# Designing a nanobody against RsmD

The target is the bacterial 16S rRNA (guanine(966)-N(2))-methyltransferase RsmD.

Target sequence: MPPWNERYTVKITGGKERGRKIPVKTASARAPLRPTSAKVKEALFNILGQALKGSRFLDLYAGTGAVGMEALSRGAREAVFVEINKDRCRLIKEISERLGYEGRIRVHRMDARRYLERARQRGETFDQIFIDPPYQSGEIKRILPLISDGLILSEDGIIIIEHSSKITLPEESGNLRKGKTYRYGDTSLTIYRLYQQGGKIK

Starting nanobody, numbered sequentially along its chain: QLQLVESGGGLVQAGGSMRLSCAASRNVSSYTVGWHRQAPGKQRELVAKIMGSLTAYADSVKGRFTISRDNTKNTVYLQMNSLKVEDTAVYYCAAKKGSSTDWYWGQGTQVTVSS

A model of the two together, with the target as the first chain:
Amino acid sequence: MPPWNERYTVKITGGKERGRKIPVKTASARAPLRPTSAKVKEALFNILGQALKGSRFLDLYAGTGAVGMEALSRGAREAVFVEINKDRCRLIKEISERLGYEGRIRVHRMDARRYLERARQRGETFDQIFIDPPYQSGEIKRILPLISDGLILSEDGIIIIEHSSKITLPEESGNLRKGKTYRYGDTSLTIYRLYQQGGKIK
Amino acid sequence: QLQLVESGGGLVQAGGSMRLSCAASRNVSSYTVGWHRQAPGKQRELVAKIMGSLTAYADSVKGRFTISRDNTKNTVYLQMNSLKVEDTAVYYCAAKKGSSTDWYWGQGTQVTVSS
């Protein structure tokens, strides 16, 4: 018998809320949550460093929202969460209230690709975009073209993709250029940034 | 406080060209500057933006519109070629620093493309 209110804990590992543990219940008839491991989450925020201060963070496949909440604890100004499951969206809002972040988050219950199209069209921009889709290389290949022109990134913006260490992501996609790949066992984090062309010739 | 003033709009026949100008009250080289448009009954949409040396365009205008910047004149331009009736809208210049959600907006300029 599957538990409808399976309990688990969101743990904040750095920043102002370091050490906070938010035990919550979730009910999902579809699939269990797959949270980012503590090791990978710590690595992600070490990579981001001081760039998080005052930033706008997008947690594109938010799940429990643990990554976006960690970004806020570590100095992000605002976090936007995209999650298609209504119960997980409710969970993200509950966690934000427990942490006192309700005025610094936005939760969008929608498909990640549809969200990106809308954000791109409306001129929304982010300093960091975290991508950890539930499906491996297939979803990443569909997402990259949607963000490749950089319309949703700030000039110094960074995309971080969590993926299987067994796959290699493209060296470039439109205006995006692949940076370093960090391997943590079977999981890797790959960085993309906007390509900077030289000065204009007149 | 940054001020933006658009000019260059008006009436043009389909297939024609038009250039919009956005004069800024100070240097905007460190800003992201964009052109947005709003057609009657539709939501405002980003058409083009420029960040440092990078430009990006909405799919509906790629190959037809070009955004450019002259930092010595504090002016950003939108060159619009091969205009279509569906390009009819009020065009707004907007600027922001970094990922701020707070855009500075101009007053808008009407572009009307007649068939």

All structures and binding outcomes described here are computational predictions rather than measurements.

## The CDR3 loop

Q: The binder's S99 hydrogen-bonds to target R77 and D127 and rests against F126, while its neighbor G98 grazes target T125 and S154. What do G98S and S99G do together?

A: The mutant is predicted to bind far worse than the starting design and cannot be reliably placed on the target. Losing the hydroxyl at 99 may matter, but either mutation could be responsible.

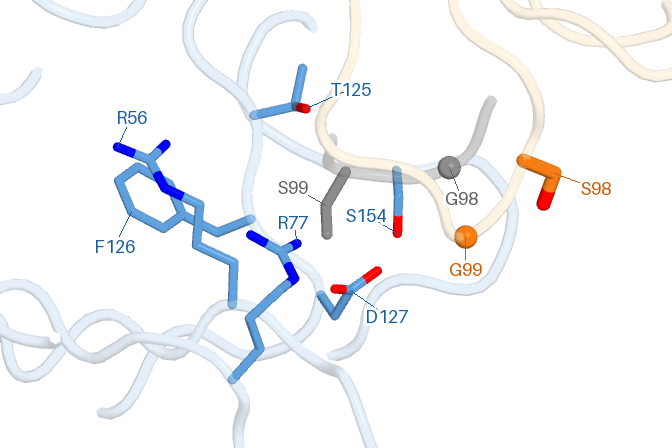
G98S and S99G on the earlier pose, with old side chains gray, new ones orange, and target residues, including R77, T125 and D127, blue. Each close-up shows one of several predicted models, with close polar atoms joined by dashes; the text goes by what most predictions agree on, which may be fewer bonds.

Q: What if S99D replaces that same serine, while W103Y changes a CDR3 tryptophan that brushes target G123?

A: The modelled interaction gets much weaker, with no dependable binding geometry. An aspartate might be repelled by target D127, though its effect cannot be separated from that of W103Y.

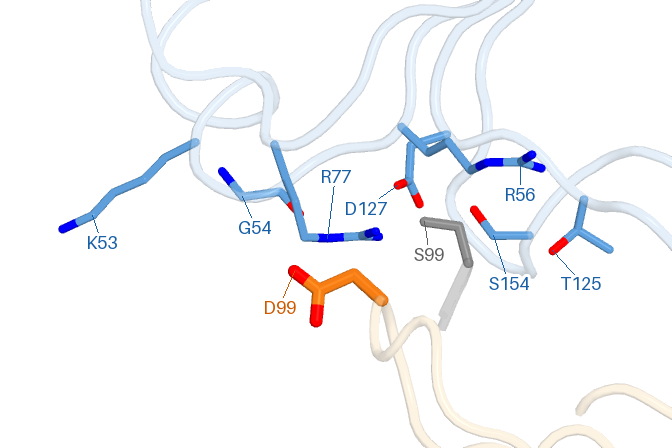
S99D overlaid on the earlier pose, near target R56, R77 and D127.

## The CDR2 loop

Q: The binder's K49 lies against target L151 and hydrogen-bonds to the backbone of G150, L151 and L153. How does K49V fare?

A: It underperforms in silico. Valine still meets target L151 but cannot make those bonds. Binder G52 gains a backbone hydrogen bond to target E155, while binder M51 loses contact with it. The lysine's amino group probably supplies something that hydrophobic contact cannot replace.

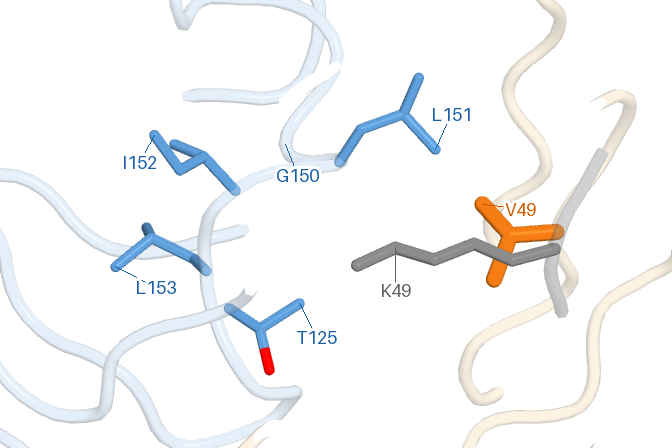
K49V beside target G150, L151 and L153.

Q: The binder's L54 nestles against target L194 and Y195. What follows from L54E?

A: Predicted binding is far worse, and the mutant finds no convincing position. A charged carboxylate, which is costly to remove from water, likely suits this hydrophobic patch poorly.

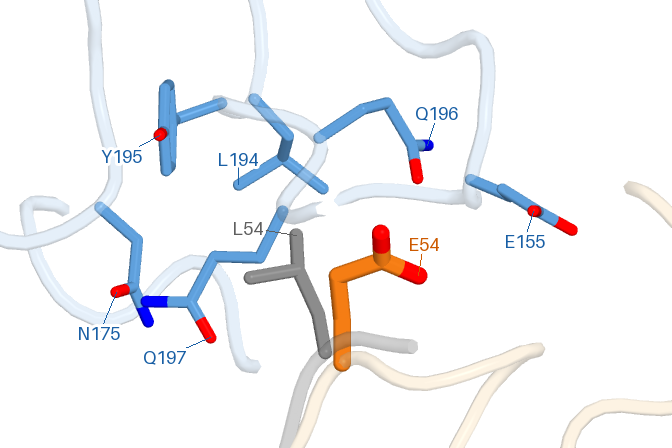
L54E on the earlier pose, near target E155, L194 and Y195.

Q: The binder's G52 only skims target E155. What is the effect of G52Y?

A: The modelled interaction gets weaker, even though the tyrosine lies against target E155, Q196 and I201. These contacts do not explain the loss; perhaps the loop needs glycine's flexibility.

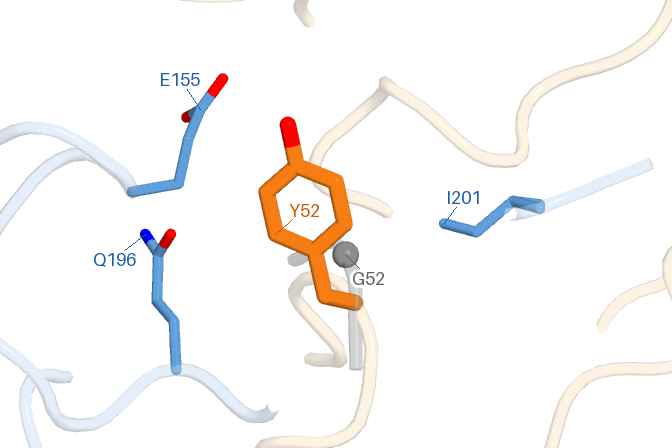
G52Y with target E155, Q196 and I201.

## Across CDR2 and CDR3

Q: In CDR2, A56 sits against target D149 and L151. What happens when A56Y is paired with S99A, at the serine bonded to target R77 and D127?

A: This mutant underperforms by a wide margin in silico and yields no trustworthy complex. The ring may crowd position 56, the missing hydroxyl may hurt at 99, or both.

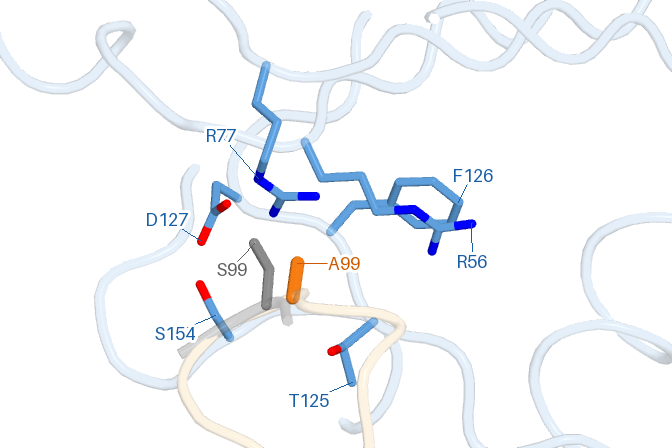
S99A among target R56, R77, F126 and D127.

Q: How does S99G alone compare with the serine that engages target R77, F126 and D127?

A: It is predicted to bind worse. Glycine keeps only a faint contact with target R77, and binder T101 loses its contact with target R56. This suggests that the serine's hydrogen bonds matter, and that G98S added to the larger loss seen earlier.

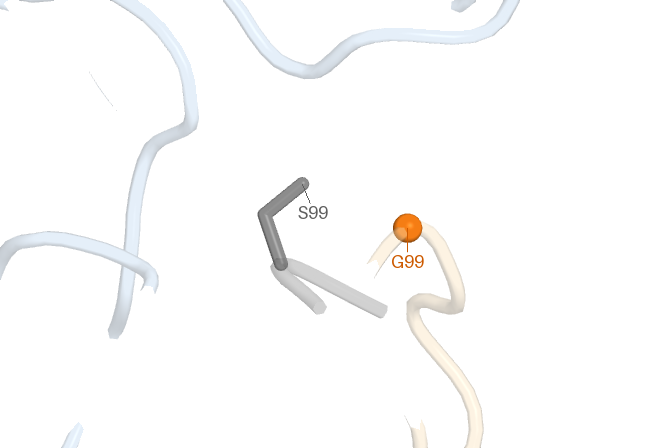
S99G, with the old binder laid onto the new pose.

Q: The binder's W103 makes only glancing contact with target G123. What does W103Q do?

A: Predicted binding stays about the same. Glutamine has no lasting partner on the target, and binder T101 again parts from target R56. Neither that contact nor the tryptophan ring seems essential in this design, and the mutation is not kept.

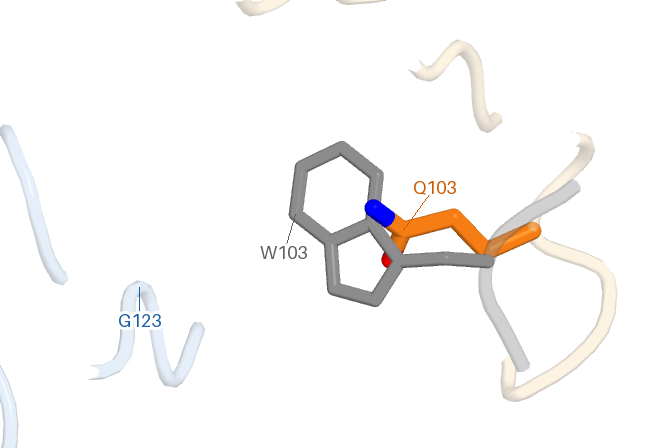
W103Q near target G123.

Q: In CDR2, S53 hydrogen-bonds to the backbone of target Q197, and binder A56 contacts target D149 and L151. How do S53N and A56F perform together?

A: The modelled interaction becomes far weaker, leaving the binder's placement uncertain. Both mutants with an aromatic ring at 56 fare badly, which hints at crowding, although each carries a second mutation. The starting sequence remains the best design so far.

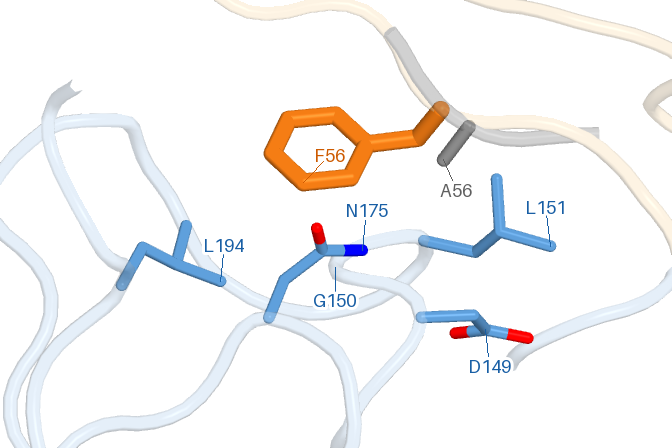
A56F beside target D149, L151, N175 and L194.

Q: The backbone of CDR2 residue Y57 hydrogen-bonds to target R120, and S100 in CDR3 lightly touches target R77. What comes of Y57Q with S100Y?

A: The mutant is predicted to bind better and becomes the best design so far, so both mutations carry forward. Y100 rests against target R77, while Q57 merely brushes target D149 and L151. An aromatic ring against arginine is a plausible source of the gain, but neither mutation is tested alone.

The wider interface shifts too. Binder L54 gains contact with target Q196, and binder S99 with target T125. Meanwhile, the binder's Q43 and S53 lose their hydrogen bonds, its A56 leaves target D149, and its D59 comes close to that like-charged aspartate.

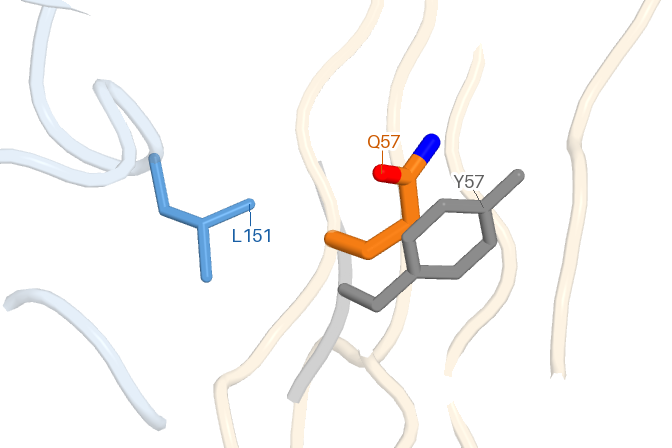
Y57Q next to target L151.

Q: Binder S53 now just grazes target E155 and Q197, while binder Y100 leans on target R77. What do S53R and Y100R bring?

A: The pair underperforms the best design so far in silico. Neither arginine holds a contact with the target, and binder S99 loses target T125. Repulsion between the new R100 and target R77 could contribute, as could S53R.

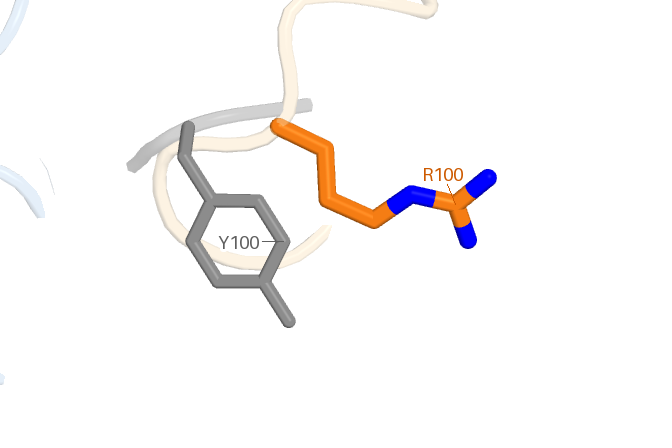
Y100R, with the old binder superimposed on the new pose.

Q: Binder S99 now touches target R56 and T125 and hydrogen-bonds to D127. What if S53R, at the same lightly engaged CDR2 site, comes with S99L?

A: This mutant is predicted to bind much worse. R53 only skims target E155 and Q197. L99 contacts target R56, T125, F126 and D127, but the hydrogen bond is gone. Although S53R clouds the comparison, a preference for a small polar side chain fits every mutation tried at 99.

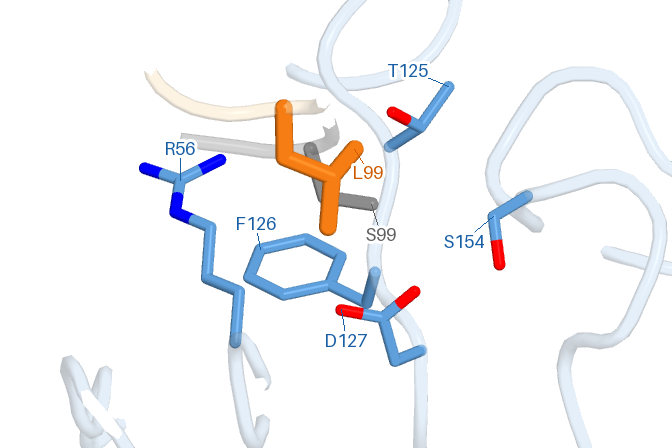
S99L among target R56, T125, F126 and D127.

## CDR2 and neighboring CDR1

Q: With binder S53 still at the fringe of target E155 and Q197, what does S53N do alone?

A: The modelled interaction is essentially unchanged, and serine stays. Asparagine makes the same faint contacts. This points toward A56F as the cause of the earlier loss with S53N, though the surrounding design has since changed.

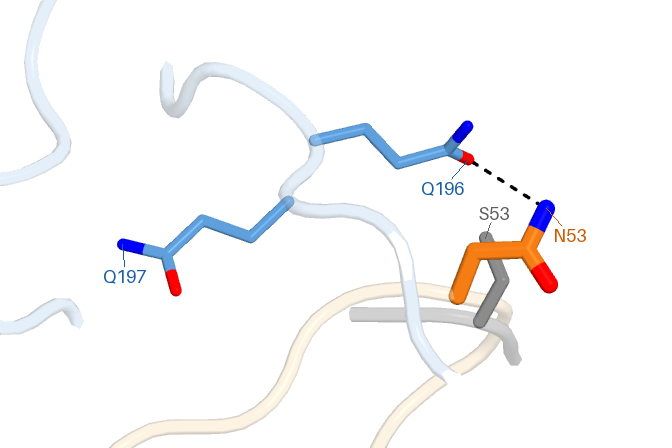
S53N near target Q196 and Q197.

Q: V28 in CDR1 has no consistent contact with the target, while A56 in CDR2 touches target L151. How do V28I and A56L fare?

A: They outperform the best design so far in silico, and both are kept. I28 still has no partner, whereas L56 reaches target G150, L151, N175 and L194. Binder K96 regains a hydrogen bond to target T125, and binder W103 forms one to the backbone of target G123. Binder D59 loses its salt bridge with target R120.

Leucine probably fills space that alanine leaves open and that rigid aromatic rings fit poorly, though a contribution from V28I cannot be excluded.

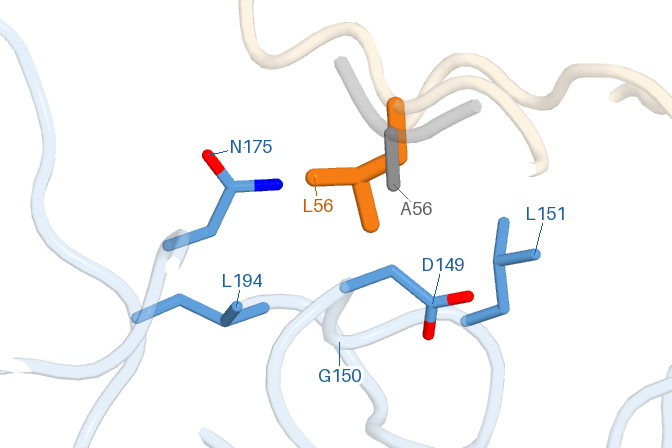
A56L with target G150, L151, N175 and L194.

Q: T55 in CDR2 makes no sustained contact with the target. What is the result of T55A?

A: The modelled interaction gets stronger, and the mutation is kept. Alanine does not engage the target either, so contacts do not explain the gain. It might act through the shape of the loop.

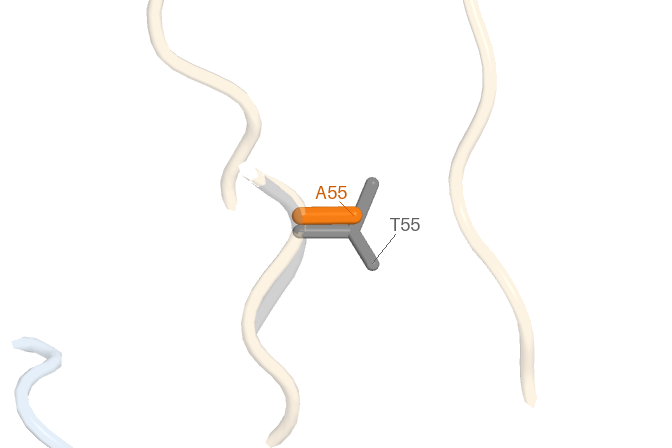
A close-up of T55A in the binder.

## The interface as a whole

The best design overall carries V28I, T55A, A56L, Y57Q and S100Y. It is predicted to bind far better than the start, with a confidently modelled interface.

Final sequence: QLQLVESGGGLVQAGGSMRLSCAASRNISSYTVGWHRQAPGKQRELVAKIMGSLALQADSVKGRFTISRDNTKNTVYLQMNSLKVEDTAVYYCAAKKGSYTDWYWGQGTQVTVSS

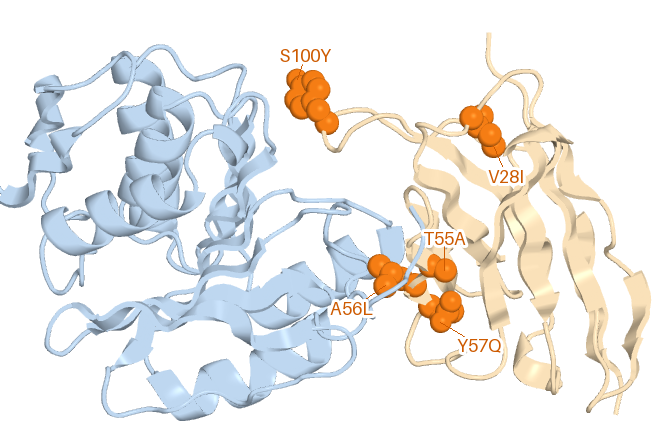
The final complex, with the target pale blue, the binder pale orange, and side chains that differ from the start as orange spheres.

In the binder's CDR2, the predictions favor lysine at 49 to bond with the backbone of target L151 and L153, and leucines at 54 and 56 around target L194. They also prefer glycine to tyrosine at 52 and alanine to threonine at 55. In CDR3, they favor serine at 99 to bond with target D127, and tyrosine at 100 against target R77. The support for L56 and Y100 comes only from paired mutations.

Binder L46 pairs its backbone with that of target Q121, binder M51 contacts target S154 and E155, and binder K96 bonds to target G123 and T125, but no mutant tests these positions.

The predictions argue against replacing the binder's K49 or S99 or placing a negative charge at 54. Less certainly, they disfavor aromatic rings at 56 and arginine at 53 or 100. Extra contact alone is no guarantee of better predicted binding: the favored pattern keeps the polar anchors and adds well-fitting side chains around them.